Scientist: The site on this universal stress protein from Nocardioides pantholopis mixes many acidic side chains with leucine, valine and proline. How can an antibody Fv cover the greasy patches without leaving carboxylates cut off from water and short of partners?

The target is: MKLILIGIDGSTTASAAATRAADLASRYGARLHVVCVHRPDSEGRGRVSDAERALAVVQEERARLLAFHDDITIDALPGRPAEVLVEQAADLDADLVVVGNRRLQSPLRGLGSIAGAVTHHAECDVYVVHTT

The starting design is: VH: QVQLTESGPGLVAPSQSLSITCTVSGFSLSKRAMHWVRQPPGKGLEWLVVIWAFGNTSYNSALKSRLSISKDNSKSQVFLKMNSLQTDDTAMYYCARGWTPSYWGQGTTLTVSS VL: DIELTQSPATLSVTPGDSVSLSCRASQSVAESLHWYQQKSHESPRLLIKYTLLRHSGIPSRFSGSGSGTDFTLSINSVETEDFGMYFCQQSSRLPTTFGGGTKLEIK

A model of the two together, with the target as the first chain:
Amino acid sequence: MKLILIGIDGSTTASAAATRAADLASRYGARLHVVCVHRPDSEGRGRVSDAERALAVVQEERARLLAFHDDITIDALPGRPAEVLVEQAADLDADLVVVGNRRLQSPLRGLGSIAGAVTHHAECDVYVVHTT
Amino acid sequence: QVQLTESGPGLVAPSQSLSITCTVSGFSLSKRAMHWVRQPPGKGLEWLVVIWAFGNTSYNSALKSRLSISKDNSKSQVFLKMNSLQTDDTAMYYCARGWTPSYWGQGTTLTVSS
Amino acid sequence: DIELTQSPATLSVTPGDSVSLSCRASQSVAESLHWYQQKSHESPRLLIKYTLLRHSGIPSRFSGSGSGTDFTLSINSVETEDFGMYFCQQSSRLPTTFGGGTKLEIK
Repeated sequence: MKLILIGIDGSTTASAAATRAADLASRYGARLHVVCVHRPDSEGRGRVSDAERALAVVQEERARLLAFHDDITIDALPGRPAEVLVEQAADLDADLVVVGNRRLQSPLRGLGSIAGAVTHHAECDVYVVHTT
Repeated sequence: QVQLTESGPGLVAPSQSLSITCTVSGFSLSKRAMHWVRQPPGKGLEWLVVIWAFGNTSYNSALKSRLSISKDNSKSQVFLKMNSLQTDDTAMYYCARGWTPSYWGQGTTLTVSS
Repeated sequence: DIELTQSPATLSVTPGDSVSLSCRASQSVAESLHWYQQKSHESPRLLIKYTLLRHSGIPSRFSGSGSGTDFTLSINSVETEDFGMYFCQQSSRLPTTFGGGTKLEIK
């Protein structure tokens, strides 16, 4: 186990999944790569702040996660969350992708759209963290 | 073995359109992002466009009005069209795979000249 | 767009020398900074991805460092096959952009 990938969005659900990923990374002596995905915006159409906001999110999350693990890298990447995570996992030869799965309004619901898409399309192991 | 091979017209007159094809093997286009990048003679690299694994596209905004990317997963082909060509569009055109991207074709030369 | 400024423009060295190539970004790109080698008449070859991760098959004499806006590619004990152009690229923001390059040439 060399590299674990986690996607975050600044929500408490994503942070809970990231804490679990940091614990796993610490136990394996792996790198934790933390990504916040933002919408594609080539010129920041009055939205230069979308990329800057995503960067701030991952910087803050790394600072918090240092309480759990010391080998953490971060990125703020343009695209759609599930697509970026699947591509990043392949591009980095990640051993594990960690995704959170928030319980929706119905207890009969299985996976959220991002967790479901990552699980179906990733070529590496996926760990779905159930959060409440 | 991953292979990417570009093919295109070579020489095109100004105001005409470019159509080039990237044929890939050794992986599925449904699983990887594909880019087009160009390099004018003796100059640096300019990213043009990406088509993501799921089919969404992102364009270099400076060129967006002239570019179109598509793919056919079953034929393992990625297509680039560029309209309203001018002499400063003369370049080597590469297709490349991955987010970075990490795999590059050998490129195909486009010369725009009257 | 994020500009990547590479320095020096040309670096003349003898095989066996160790060198460092600089890439400076106009805005923070976090760790989304990649390094390519391009030899004459060849396509780009990815060396280092995400600041410090060697791409598959890249010799250990290549290493990367930096974060945010300042990045370095280091080549420990340059070999004759290492001469050519080196480009940095950022993927933090679209359009993804490339530096102007550093030419590594034999002294």

Colleague: We can judge that only by calculation: the structures and the shifts in binding are all predicted, with nothing measured. H: and L: mark the binder's heavy and light chains, and target residues have no prefix. Numbering runs sequentially along each chain. Each step modifies the incumbent, the best design so far.

Scientist: What does H:T100->Y do in CDR-H3?

Colleague: Predicted binding is reduced, so threonine stays. It hydrogen-bonds to the D91 side chain, whereas tyrosine bonds to that residue's backbone and rests against D91 and L92. H:W99 also loses its packing on D91, and L:Y50 its hydrogen bond there. The ring probably crowds the groups around this aspartate.

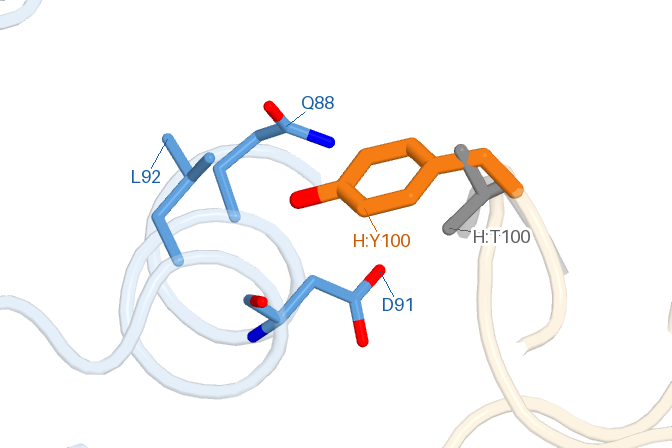
H:T100->Y near Q88, D91 and L92, with the old side chain gray, the new one orange and target residues blue. Dashes in these pictures mark polar contacts in a single prediction; a bond that most other predictions lack is treated as absent in the text.

Scientist: And H:A33->H, in CDR-H1?

Colleague: Predicted binding is essentially unchanged, and alanine remains. Histidine keeps the backbone hydrogen bond to E87 and adds side-chain bonding and packing there. The cost of stripping water from these polar groups may cancel the gain.

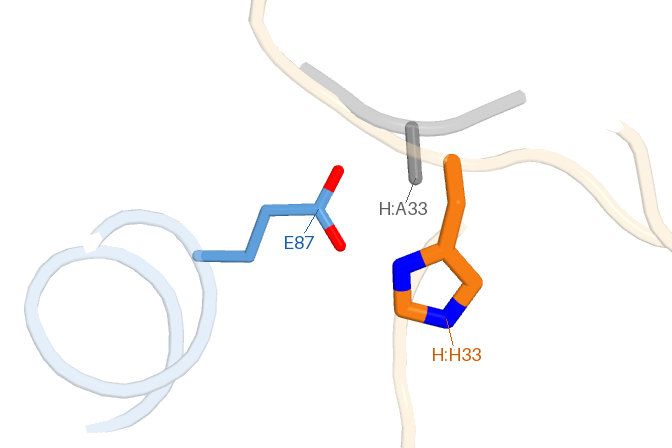
H:A33->H beside E87.

Scientist: How does L:Y50->F fare in CDR-L2?

Colleague: The calculation disfavors it, so we keep tyrosine. Both rings lie against D75, Q88 and L92, but phenylalanine cannot make the hydrogen bonds to Q88 and D91. Since only the hydroxyl is removed, those bonds appear to matter.

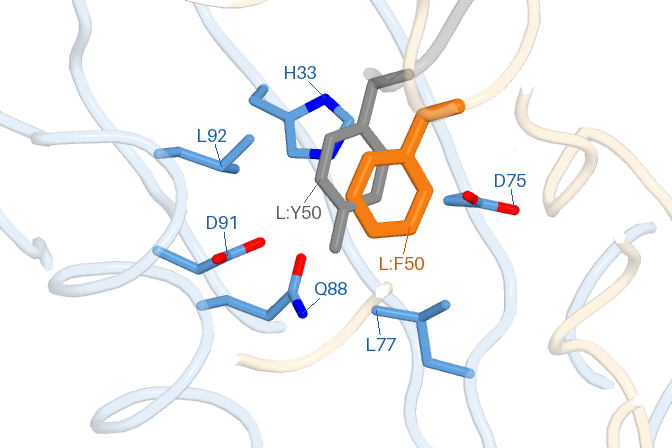
L:Y50->F among D75, Q88, D91 and L92.

Scientist: What about H:F54->R in CDR-H2?

Colleague: Predicted binding is greatly reduced, and the incumbent stands. Phenylalanine packs against E83 and H121; with arginine, the complex cannot be modelled reliably. A positive charge near a glutamate is apparently no substitute for the ring's fit.

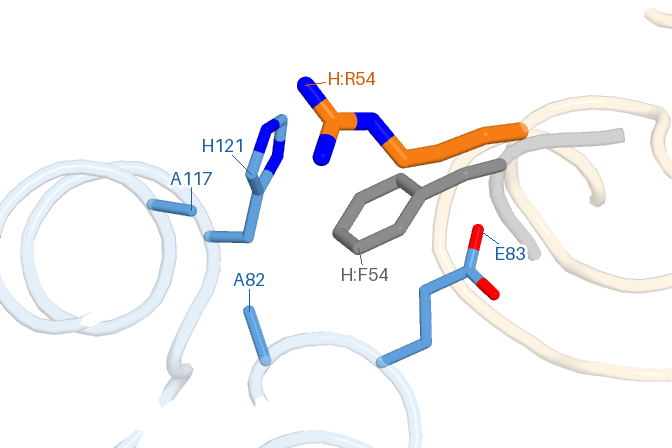
H:F54->R with A82, E83, A117 and H121.

Scientist: What follows from H:R32->N in CDR-H1?

Colleague: It is strongly disfavored by the calculation and is dropped. Arginine forms a salt bridge with E123, which the shorter, neutral asparagine cannot reproduce. That is a plausible cause, though the variant has no dependable bound structure to inspect.

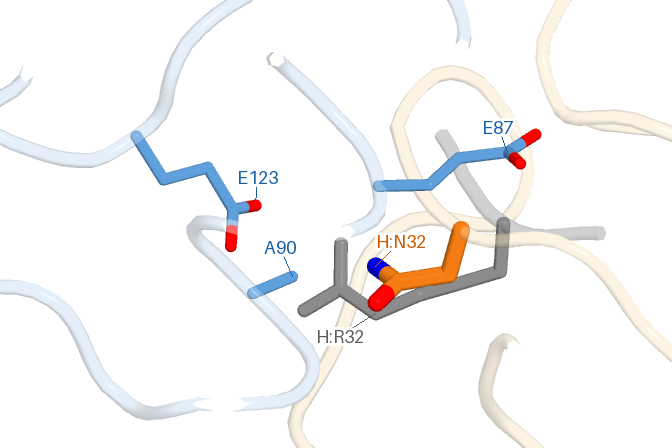
H:R32->N with E87, A90 and E123.

Scientist: And L:S32->V, in CDR-L1?

Colleague: Predicted binding is sharply reduced, so serine stays. Its hydroxyl hydrogen-bonds to D75. The valine variant's placement is uncertain, but I suspect a branched, nonpolar group sits poorly against that carboxylate.

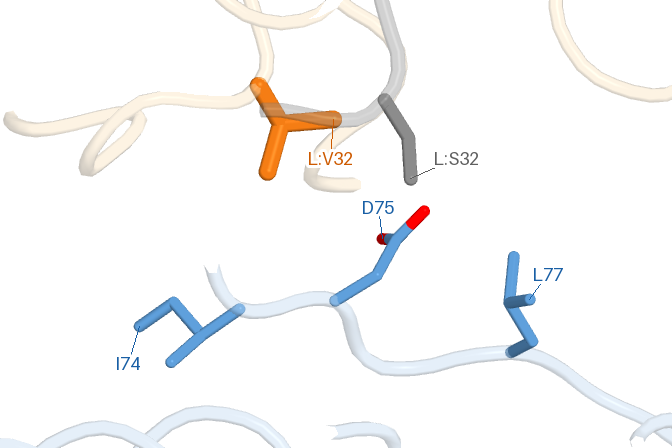
L:S32->V near I74, D75 and L77.

Scientist: What does H:S58->A do in CDR-H2?

Colleague: It leaves predicted binding about the same and is not adopted. Neither residue makes a lasting contact with the target, so the serine hydroxyl seems dispensable. H:W99 loses packing on L77 and D91 without an evident penalty.

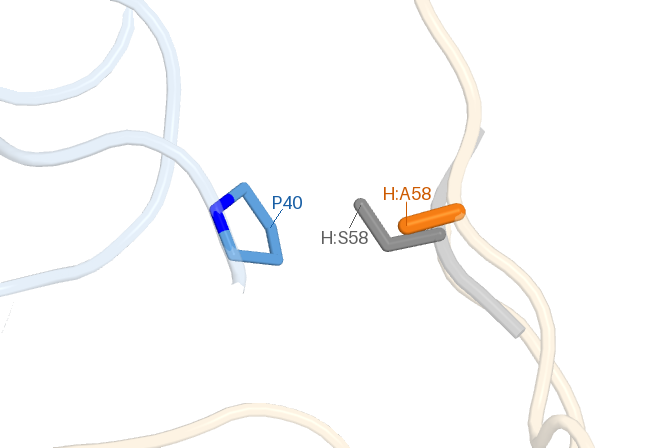
H:S58->A with P40.

Scientist: Suppose one step combines H:R32->N with L:L52->Y in CDR-L2.

Colleague: Predicted binding is greatly reduced, and neither change is kept. In the incumbent, H:R32 pairs with E123 and L:L52 only grazes R31; the variant gives no trustworthy arrangement. The asparagine already causes a large predicted loss alone, so we learn little about the tyrosine.

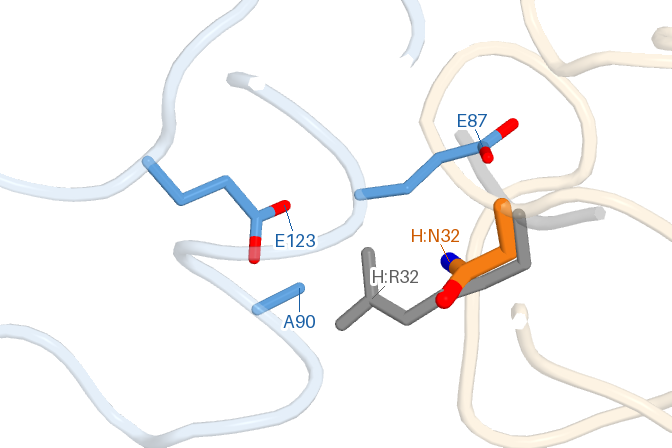
H:R32->N, from the paired change, near E87, A90 and E123.

Scientist: How about H:N56->S in CDR-H2?

Colleague: Predicted binding is improved, making this the incumbent. Serine hydrogen-bonds to E83 just as asparagine does. The gains lie nearby: H:W52 now packs against E83, while H:F54 meets A82 and makes a backbone hydrogen bond to E83. The shorter side chain may let the loop settle closer.

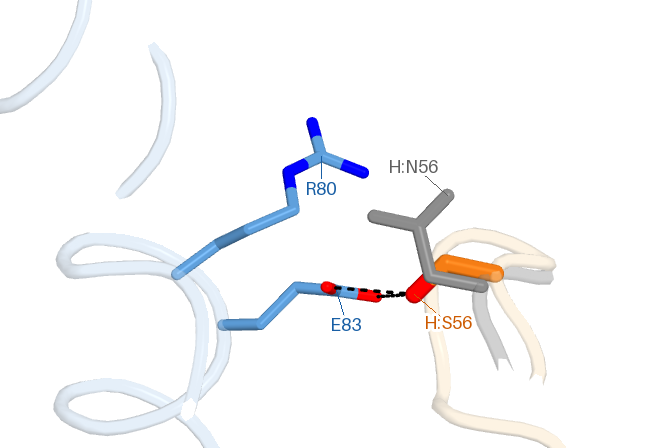
H:N56->S beside R80 and E83.

Scientist: And H:S58->Y, in the same loop?

Colleague: The calculation favors it, and it is carried forward. Tyrosine reaches P40, whereas neither serine nor alanine holds any contact. Aromatic rings stack well against proline, which probably explains the gain.

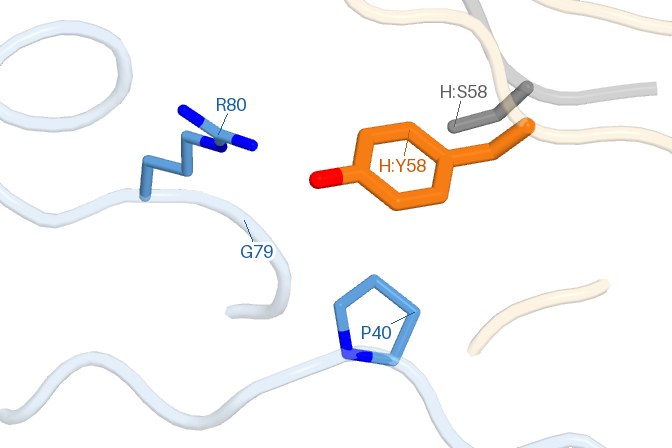
H:S58->Y with P40, G79 and R80.

Scientist: What comes of L:V29->I in CDR-L1?

Colleague: Predicted binding is effectively unchanged, so valine remains. Either side chain merely brushes D75. The heavy chain picks up packing with E43, G44 and R45, but that brings no clear benefit.

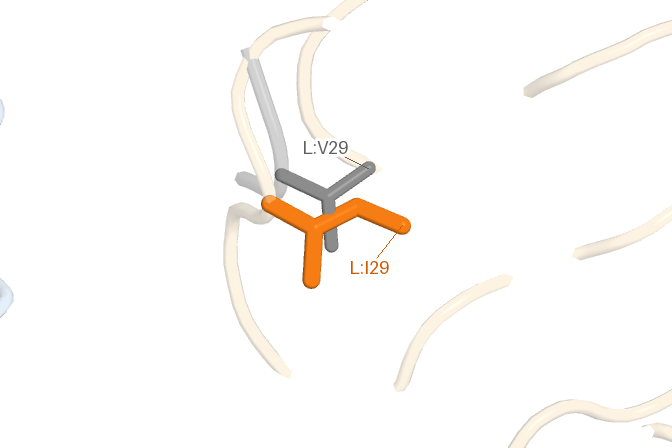
L:V29->I, with no target residue close enough to draw.

Scientist: What about L:E31->Y, further along that loop?

Colleague: Predicted binding is improved, and tyrosine joins the incumbent. The glutamate forms a salt bridge with R62 in the starting design, but by this step it only skims T73, I74 and D75. Tyrosine lies against T73 and I74, and its backbone hydrogen-bonds to D75.

Elsewhere the contacts shift both ways: for example, H:W99 gains a backbone bond to D91 while H:S56 loses its bond to E83. My reading is that a ring covering this strand serves better than a loosely engaged acid.

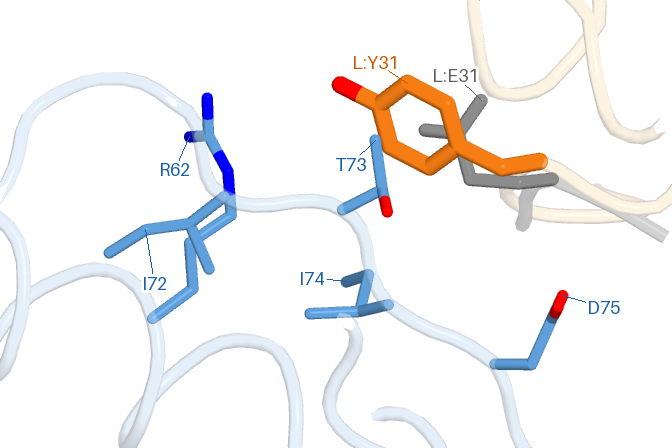
L:E31->Y with R62, T73, I74 and D75.

Scientist: How does L:S32->D fare next door?

Colleague: Predicted binding is about unchanged, and serine is retained. Aspartate keeps the backbone hydrogen bond to D75 but loses the side-chain one and brings like charges together. New packing on L77, amid several heavy-chain shifts, may compensate. Taken with the valine result, this suggests that polarity or shape matters more here than the particular hydroxyl bond.

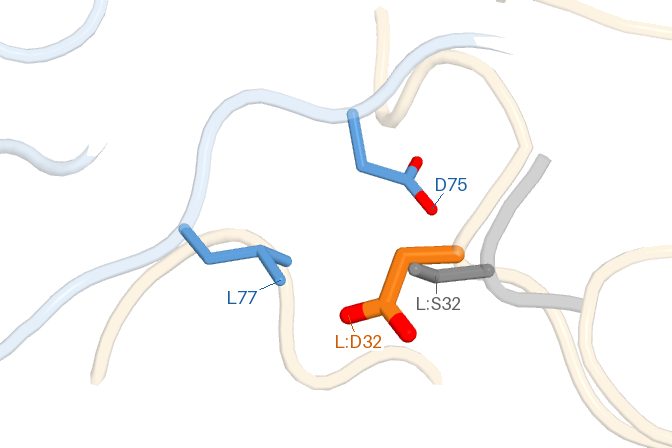
L:S32->D beside D75 and L77.

Scientist: And L:A30->D, also in CDR-L1?

Colleague: The calculation strongly disfavors it, so alanine stays. Alanine nestles against I74 and D75. Aspartate gains a hydrogen bond to the A76 backbone, but gives up I74 and presses its charge against D75. Repulsion is probably harder to escape in this packed position than at L:32.

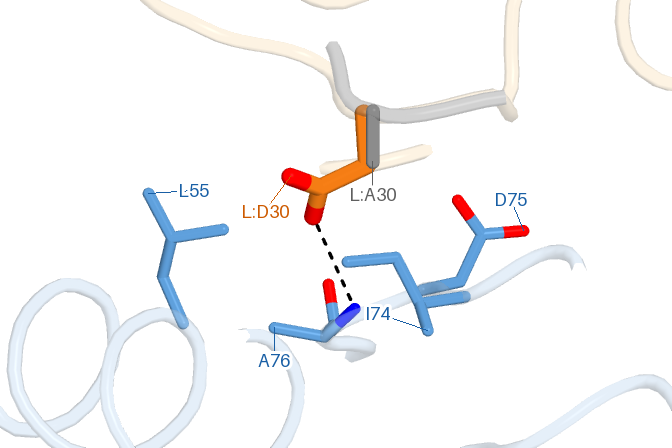
L:A30->D with L55, I74, D75 and A76.

Scientist: What happens with H:G98->H and H:W99->L together in CDR-H3?

Colleague: Predicted binding is reduced, and both are set aside. Histidine packs against E87 and D91, where glycine hardly reaches D91. But tryptophan spans L77, V84, E87, Q88 and D91, with a backbone bond to D91, while leucine meets only P78. Losing that broad ring is a likely cause, although this step cannot separate the changes.

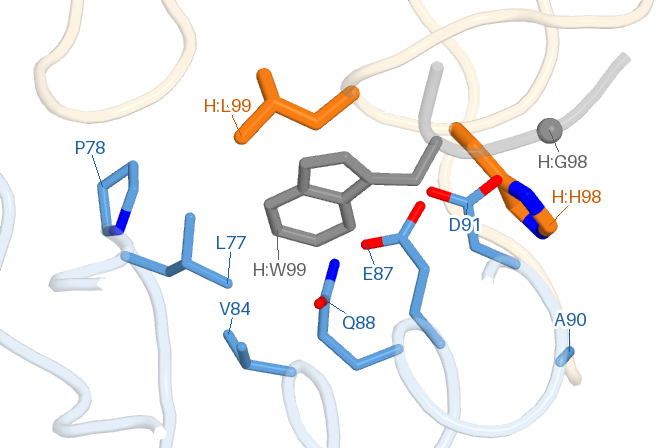
H:G98->H and H:W99->L among L77, P78, V84, E87, Q88 and D91.

Scientist: What does L:S91->P do in CDR-L3?

Colleague: It is disfavored by the calculation, leaving the incumbent in place. Serine lightly touches L77 and proline lightly touches P78, so the direct contacts explain little. Proline may reshape the loop: among mixed shifts elsewhere, the salt bridge from H:K64 to E43 and the backbone bond from H:W99 to D91 disappear.

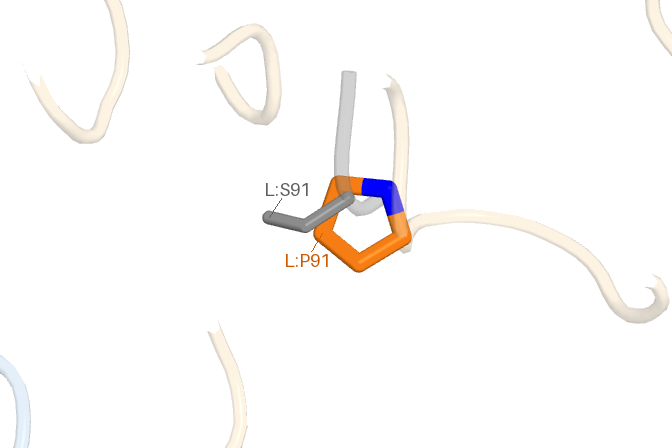
L:S91->P, with no target residue near enough to be shown.

Scientist: And H:A53->L in CDR-H2, combined with L:T96->F in CDR-L3?

Colleague: Predicted binding is improved, and both enter the incumbent. At H:53, a backbone hydrogen bond to E87 gives way to leucine packing against E83 and V86. H:A33 and H:W99 gain contacts with E87, while H:Y58 and H:K64 let go of E43. Neither residue at L:96 steadily touches the target. Leucine offers the more visible explanation, but phenylalanine could act within the antibody, so the credit belongs to the pair.

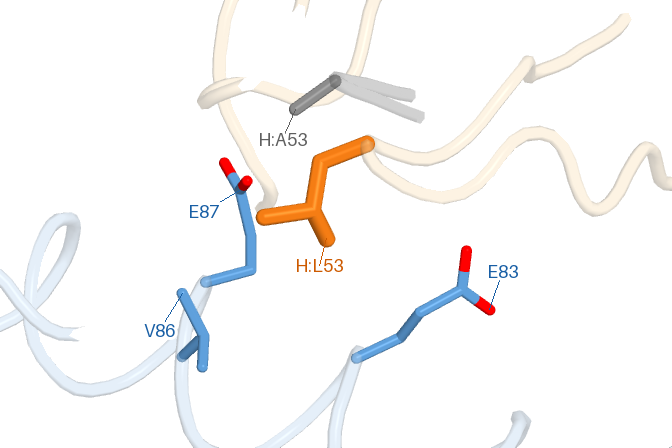
H:A53->L with E83, V86 and E87.

Scientist: Where does that leave the design?

Colleague: This incumbent is the best overall, carrying H:A53->L, H:N56->S, H:S58->Y, L:E31->Y and L:T96->F. Its predicted binding is greatly improved over the start, and its interface is modelled with confidence.

Its sequence is: VH: QVQLTESGPGLVAPSQSLSITCTVSGFSLSKRAMHWVRQPPGKGLEWLVVIWLFGSTYYNSALKSRLSISKDNSKSQVFLKMNSLQTDDTAMYYCARGWTPSYWGQGTTLTVSS VL: DIELTQSPATLSVTPGDSVSLSCRASQSVAYSLHWYQQKSHESPRLLIKYTLLRHSGIPSRFSGSGSGTDFTLSINSVETEDFGMYFCQQSSRLPFTFGGGTKLEIK

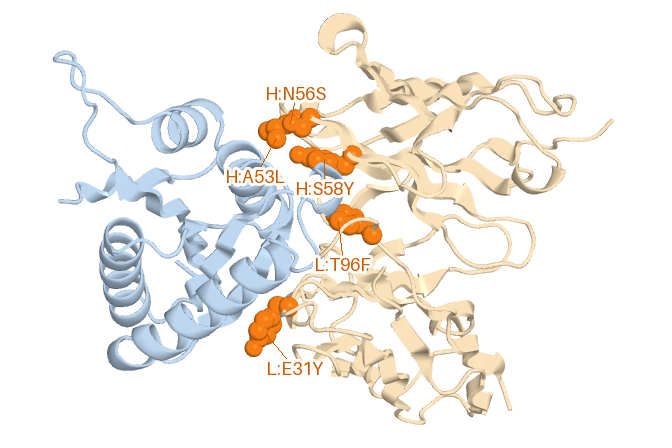
The whole final complex, with the target pale blue, the binder pale orange and side chains that differ from the start as orange spheres.

Scientist: So what does this target want from a binder?

Colleague: The predictions favor broad rings over its exposed carbon surfaces: H:W99 across L77, P78 and the helix from V84 to D91, H:F54 at E83 and H121, H:Y58 on P40, and L:Y31 along T73 and I74. Leucine at H:53 covers V86, though it is supported only in company with L:F96.

For the carboxylates, they favor partners of suitable reach: arginine at H:32 for E123, a small serine at H:56 for E83, and the hydroxyls of H:T100 and L:Y50 for D91. Beside D75, they prefer L:30 small and uncharged, and L:32 small and polar.

They argue against a bulky ring at H:100, proline at L:91, an acid at L:30 and arginine in place of H:F54. Neither opposite charge nor an extra hydrogen bond is enough by itself here; the calculation favors side chains that fit the local surface while leaving the acids their partners.